# Editing a helical minibinder against a DUF2513 protein

The starting design is a 63-residue minibinder with two helices. Its target is a DUF2513 domain-containing protein from Vibrionaceae, possibly a single domain of it. All structures and binding effects described here are computed, and none has been measured.

Target sequence: MQIDLEYMAKLCSVFLESDTAMVGLKEFDLAGIEVGSPILNDSFLFHVQLMLDSCLISDINGDNSGLATIGILLNGDGSYRSQNKKFRLTQKGHDFSKSLTNKEILNKLATELKDAPFKLIFDGGQKLLEHYVKKKLDQLLAVE

Starting binder sequence: SNEIERVLDDIDDFMGDFFREIRRMIRNGESEEAMEAAAARFYERLEELYDELEALLAERRAQ

Co-folded model of the target and the binder:
């Protein structure tokens, strides 16, 4: 399964739009993102595992070691049990989410770096956001 | 300012060239290590362009 950046942008939006410091799995279903039951939705599983592996989400202490951190306990038959655990975007997760909220950056990453390793997608997004900010600064200074 | 806009355009072009290079490396089946090395060289060159841009912006602020 390949990374779906529009899907990741939706996942990030659950954290950004919450009025609580942390979220649980139910917040994703409430936002219209299928978590799945008794089997996890494959896109959800893939992308949240990627976010854990990439240190984009964690518990309050910064633990990102696995699915159990976010309250997912996989059974041997492919089903799962849910614990009511809360988790958050890390600072890296917030930085990445900023690049995805800019629609021009999201579109450029999704078309230009579609099959690239995640590290390059993340770094590319950060560089595009930095460039966007510098262009806006130049525009503001030139208006005088 | 023509100079600042030119440097910004150069950065846009350079980023486009880099993205095309990464896509080429993916098509050719090159390793993640090779792509990360290419990215490191790209980031060094990009920092030089940003240094030039900062100098021009600082010059404008001195007015």
């Amino acid at each position: 399964m390949q990374i779906d950046l529009e899907y990741m942008a939706k996942l990030c939006s659950v954290f950004l739009e919450s009025d609580t410091a942390m979220v649980g799995l139910k917040e994703f279903d409430l936002a219209g993102i299928e978590v799945g039951s008794p089997i996890l939705n494959d896109s959800f599983l893939f992308h949240v595992q990627l976010m854990l592996d990439s240190c984009l989400i964690s518990d309050i202490n910064g633990d990102n070691s696995g699915l159990a951190t976010i309250g997912i306990l996989l059974n041997g038959d492919g089903s799962y049990r849910s614990q009511n655990k809360k988790f958050r975007l890390t600072q890296k997760g917030h930085d990445f989410s900023k690049s995805l909220t800019n629609k021009e950056i999201l579109n450029k990453l999704a078309t230009e770096l579609k099959d690239a390793p995640f590290k390059l997608i993340f770094d590319g997004g950060q560089k595009l956001l930095e460039h966007y900010v510098k262009k806006k600064l130049d525009q503001l200074l030139a208006v005088e | 300012s023509n100079e600042i806009e030119r440097v910004l355009d150069d950065i846009d072009d350079f980023m486009g060239d880099f993205f095309r290079e990464i896509r080429r490396m993916i098509r050719n089946g090159e390793s993640e290590e090779a792509m990360e090395a290419a990215a490191a060289r790209f980031y060094e060159r990009l920092e030089e362009l940003y240094d030039e841009l900062e100098a021009l912006l600082a010059e404008r602020r001195a007015q």

Both binder helices lie against the target's largely helical C-terminal region. Residues numbered above 100 belong to the target, and all others named here belong to the binder.

On helix 1, Leu8, Ile11, Asp12 and Met15 gather around target His131. Phe19 and Ile22 cover a patch formed by target Leu113, Leu120 and Leu128, and Arg23 pairs with Glu112. On helix 2, Tyr43 and Tyr50 flank target Lys127, while Glu54 and Arg60 form salt bridges with Lys134 and Asp138.

## 1. Mutant p.Glu32Asp

Taken alone, p.Glu32Asp is predicted to bind about as tightly as the starting design. Both acids rest against target Pro117, so shortening this helix 2 side chain preserves its contact. Elsewhere, Glu36 reaches Leu120, while Glu47 nears the like charge of Glu130. The starting design remains the running best.

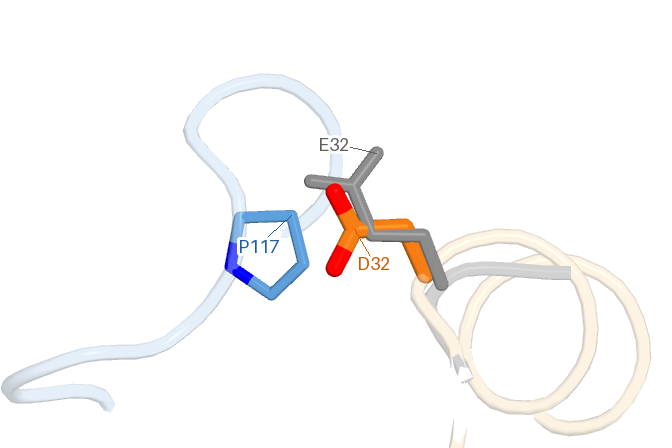
p.Glu32Asp beside target Pro117, with the old side chain gray, the new one orange and target residues blue. In every panel, a dashed line is a polar contact in that particular model; the description keeps to bonds found in a majority of the models.

## 2. Mutant p.Met15Trp

As a result of p.Met15Trp, predicted affinity increases greatly. Tryptophan meets the same target residues as methionine: Lys127, Leu128 and His131. Its broad ring probably covers this surface more fully. On helix 2, Tyr43 gains a hydrogen bond to the Gly124 backbone and Glu47 a salt bridge to Lys127, although Leu46 loses Lys127 and, on helix 1, Leu8 loses His131. This mutant becomes the running best.

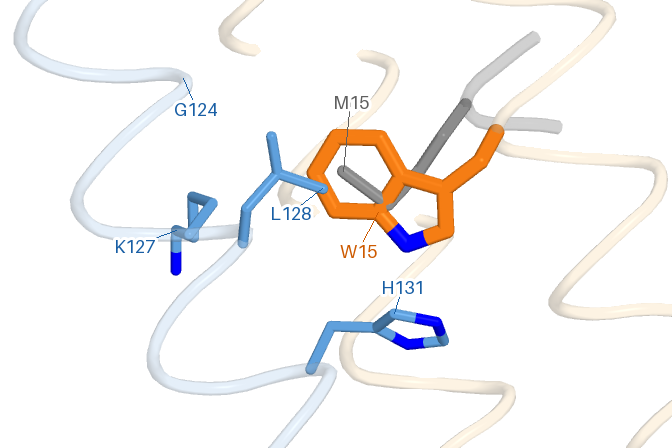
p.Met15Trp with target Gly124, Lys127, Leu128 and His131.

## 3. Mutant p.Leu8Asn

The computed verdict on p.Leu8Asn is much improved binding. In the running best, this helix 1 leucine lies against target Asp138, a poor partner for a hydrocarbon. Asparagine instead hydrogen-bonds to His131 and touches Lys135, so an amide appears to suit these polar surroundings better.

Trp15 trades His131 for Gly124, Tyr50 bonds to the Lys127 backbone, and Asp12 loses its salt bridge to Lys135. The edit joins Trp15 in the running best.

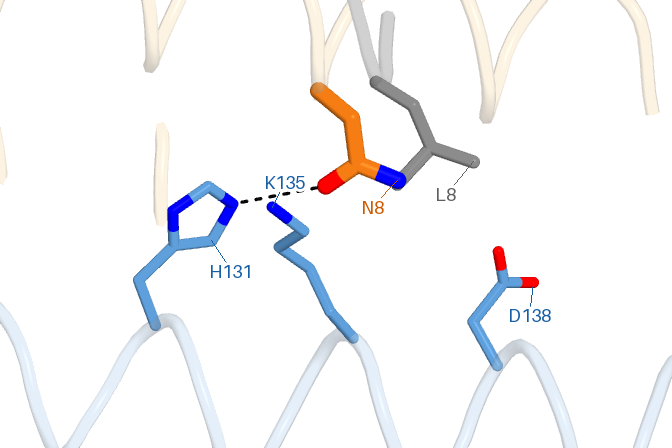
p.Leu8Asn with target His131, Lys135 and Asp138.

## 4. Mutant p.Arg61Ala

Binding-wise, p.Arg61Ala is essentially unchanged in the prediction. Arginine, near the end of helix 2, touches target Leu141 without forming a salt bridge. Alanine keeps that contact, suggesting that neither length nor charge matters much here. The edit is not kept.

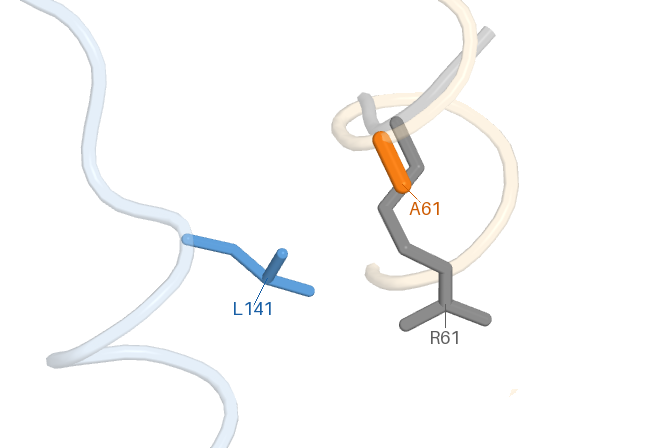
p.Arg61Ala beside target Leu141.

## 5. Mutant p.Trp15Arg

On this prediction, p.Trp15Arg would make binding far weaker. Tryptophan spans target Gly124, Lys127 and Leu128, whereas arginine retains only Leu128. A flexible, charged chain probably replaces the flat ring poorly, especially near the positive Lys127. A new hydrogen bond from Arg23 to the Glu112 backbone does not compensate, and Trp15 stays.

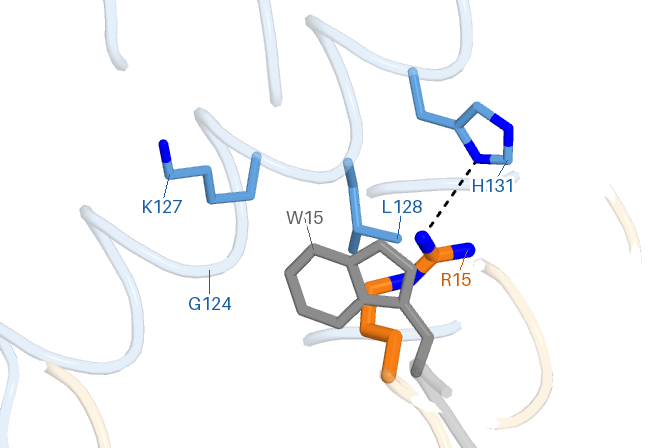
p.Trp15Arg with target Gly124, Lys127, Leu128 and His131.

## 6. Mutant p.Trp15Phe

Taken alone, p.Trp15Phe is expected to bind less tightly than the running best. Phenylalanine keeps target Lys127 and Leu128 but touches His131 in place of Gly124. Asp12 gains polar links to His131 and Lys135, while Asn8, Tyr43 and Tyr50 lose their hydrogen bonds to the target. The smaller ring seems only a partial substitute, and the running best stands.

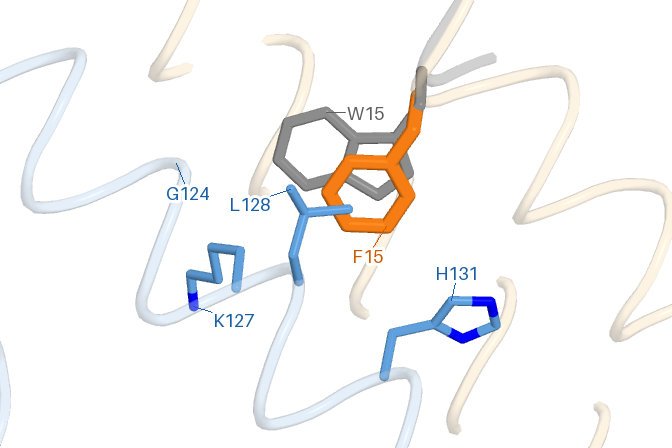
p.Trp15Phe with target Gly124, Lys127, Leu128 and His131.

## 7. Mutant p.Leu53Phe

With p.Leu53Phe, modelled affinity decreases. Leucine on helix 2 rests against target Lys134. Phenylalanine also reaches Lys135, but neighbouring Tyr50 loses its contact with Lys134. The ring may crowd a stretch that leucine already fills adequately. Leu53 is retained.

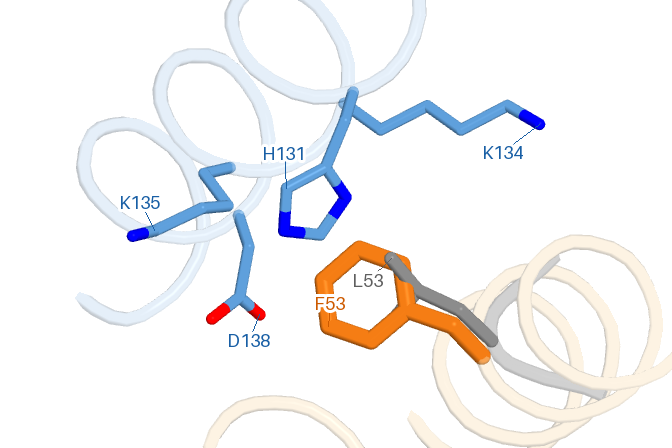
p.Leu53Phe with target His131, Lys134, Lys135 and Asp138.

## 8. Mutant p.Ile22Val

The predicted verdict on p.Ile22Val is unchanged binding. Valine preserves isoleucine's contacts with target Leu113 and Leu120, while Met35 and Ala39 close in on Leu120. This hydrophobic patch appears to accept a slightly smaller branched residue. The running best keeps Ile22.

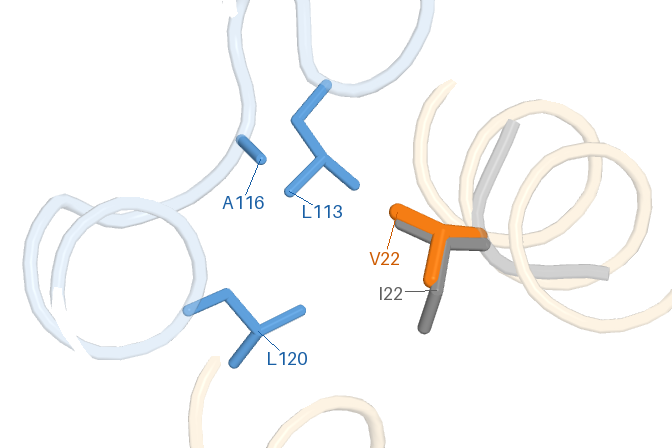
p.Ile22Val with target Leu113, Ala116 and Leu120.

## 9. Mutant p.Tyr43His

Binding-wise, p.Tyr43His is modelled as about equal to the running best. Histidine still lies against target Asp123 and Lys127 but lacks tyrosine's hydrogen bond to the Gly124 backbone. That bond therefore looks dispensable when a ring remains in place, though a new contact between Ala39 and Leu120 may offset its loss. Tyr43 stays.

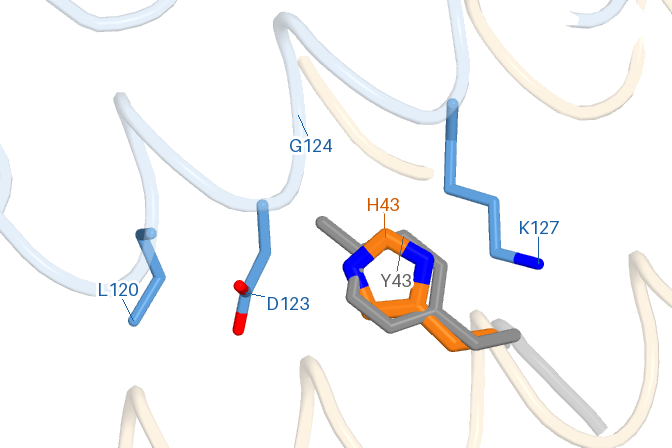
p.Tyr43His with target Leu120, Asp123, Gly124 and Lys127.

## 10. Mutant p.Trp15Leu

On this prediction, p.Trp15Leu would weaken binding sharply. Leucine gives up target Gly124, Lys127 and Leu128, touching only His131. Asp12 engages His131 and Lys135, but the Asn8 and Tyr43 hydrogen bonds and the Arg60 salt bridge disappear. Together with the other residues tried here, this suggests that position 15 needs a broad aromatic surface, beyond simple hydrophobicity. The edit is dropped.

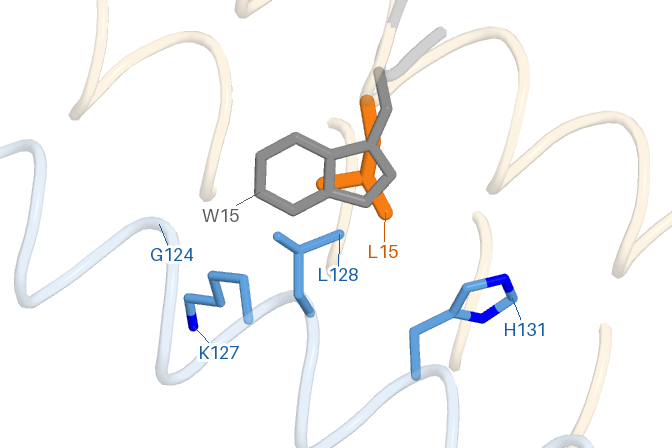
p.Trp15Leu with target Gly124, Lys127, Leu128 and His131.

## 11. Mutant p.Asp12Glu

Taken alone, p.Asp12Glu may well bind as tightly as the running best, according to the prediction. Aspartate only grazes target His131 and Lys135. The longer glutamate forms salt bridges with Lys108 and Lys135 but also approaches the negative Glu104. Attraction and repulsion may roughly cancel, and Asp12 is retained.

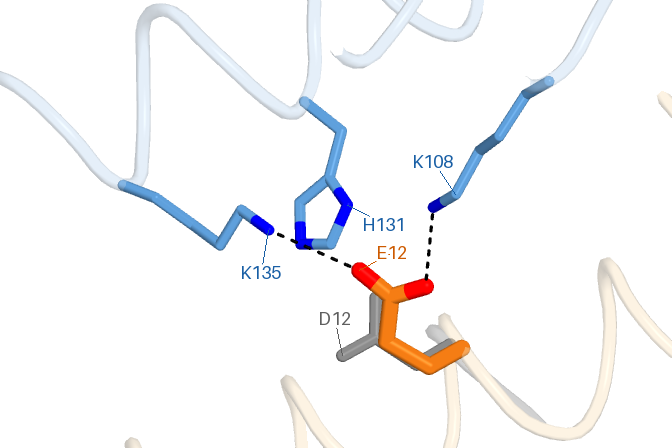
p.Asp12Glu with target Lys108, His131 and Lys135.

## 12. Mutant p.Arg60Tyr

As a result of p.Arg60Tyr, computed affinity falls steeply. Arginine, late in helix 2, forms a salt bridge with target Asp138, whereas tyrosine merely brushes Val143. Asn8 also loses its bond to His131. The charge pair probably secures this end of the interface in a way that a neutral ring cannot. Arg60 stays.

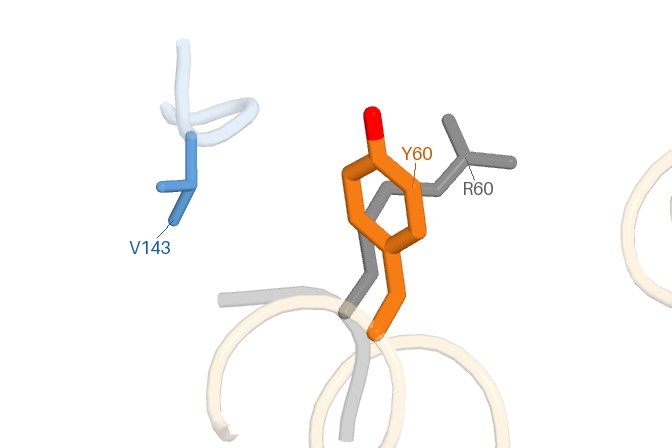
p.Arg60Tyr near target Val143, with the old binder laid onto the new pose.

## 13. Mutant p.Ser1Thr

The modelled verdict on p.Ser1Thr is no real change in binding. Serine at the binder's N-terminus has only a glancing contact with target Glu144, and threonine has no consistent partner. The position seems peripheral, and the edit is not carried forward.

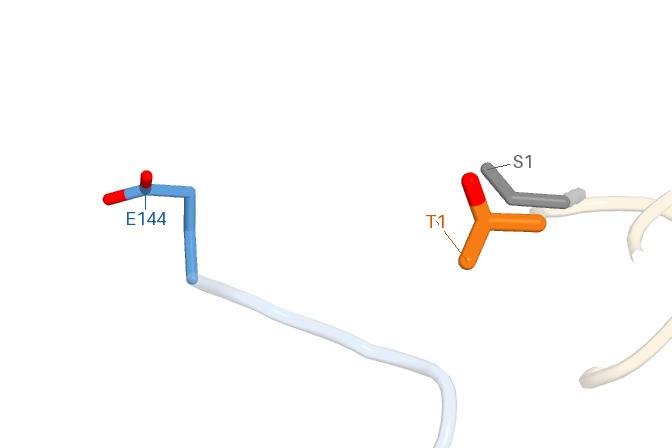
p.Ser1Thr near target Glu144.

## 14. Mutant p.Ala39Gln

Binding-wise, p.Ala39Gln is predicted to be unchanged. Alanine on helix 2 scarcely reaches target Leu120. Glutamine lies against Leu120 and Asp123 and hydrogen-bonds to the latter, while Tyr43 gains a bond to the Asp123 backbone. The contacts do not explain why this richer network brings no benefit. The running best stands.

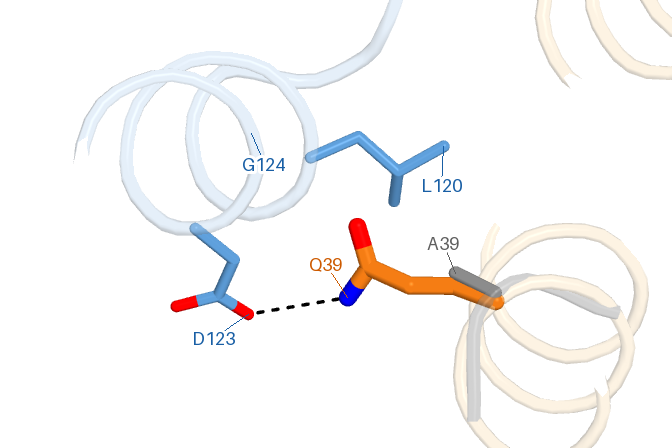
p.Ala39Gln with target Leu120, Asp123 and Gly124.

## 15. Mutant p.Arg23Met

On this prediction, p.Arg23Met would make binding much weaker. Arginine on helix 1 pairs with target Glu112, which uncharged methionine only skims. Farther away, Asn8 loses His131, Trp15 loses Gly124, and Tyr50 switches its hydrogen bond from the Lys127 backbone to His131. The salt bridge may help hold the whole helix in register. Arg23 is retained.

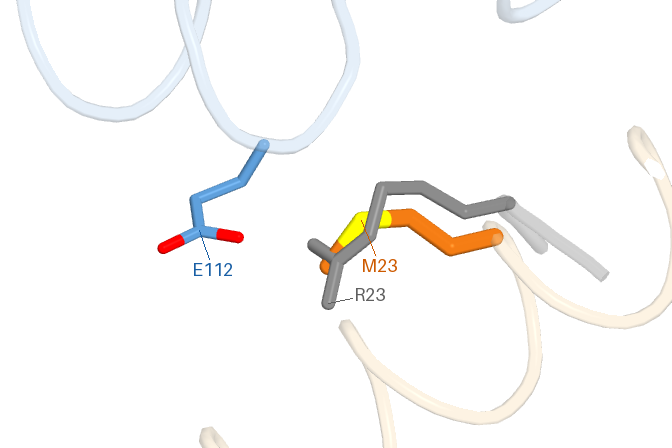
p.Arg23Met beside target Glu112.

## 16. Mutant p.Phe19His

Taken alone, p.Phe19His is expected to bind far less tightly than the running best. Phenylalanine covers target Glu112 and Leu113. Histidine stays against Glu112 and bonds to its backbone, but leaves Leu113. Trp15 shifts from Gly124 toward Lys108 and Glu112, and both Asn8 and Ile11 lose His131. The polar ring probably fails to anchor helix 1 on the hydrophobic patch. The edit is dropped.

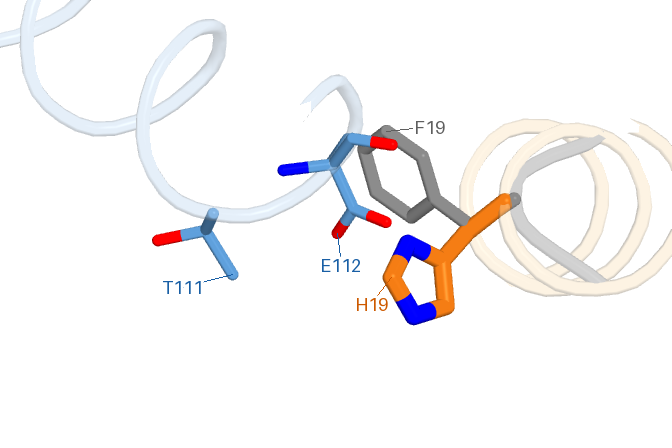
p.Phe19His with target Thr111 and Glu112, with the old binder laid onto the new pose.

## The overall best

The best design is p.Leu8Asn/p.Met15Trp. It is predicted to bind far better than the starting design, and its interface is modelled with confidence.

Final binder sequence: SNEIERVNDDIDDFWGDFFREIRRMIRNGESEEAMEAAAARFYERLEELYDELEALLAERRAQ

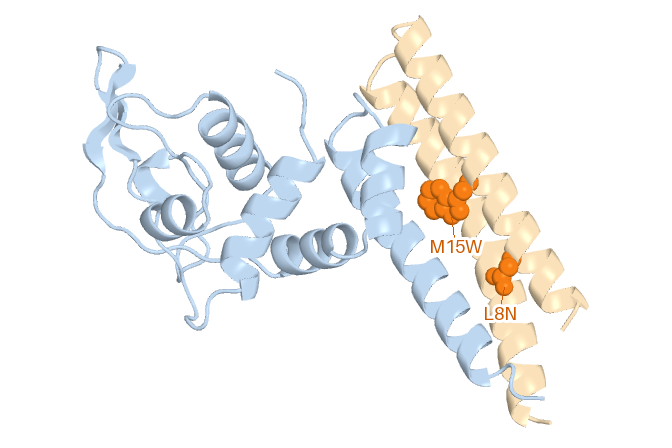
The final complex, with the target pale blue, the binder pale orange and the side chains that differ from the start as orange spheres.

## What this target wants

The predictions favor two aromatic anchors on binder helix 1: tryptophan at 15, over target Gly124, Lys127 and Leu128, and phenylalanine at 19, against Glu112 and Leu113. At position 8 they favor asparagine, which can hydrogen-bond to His131, over leucine. Arginines at 23 and 60 appear to secure opposite ends of the site through target Glu112 and Asp138.

They disfavor phenylalanine, methionine, leucine or arginine at 15, a polar ring at 19, phenylalanine in place of Leu53, and the neutral replacements tried for Arg23 and Arg60. Binder positions 1, 12, 22, 32, 39, 43 and 61 each tolerate the one substitution tried, without a predicted gain, even where it adds hydrogen bonds or salt bridges.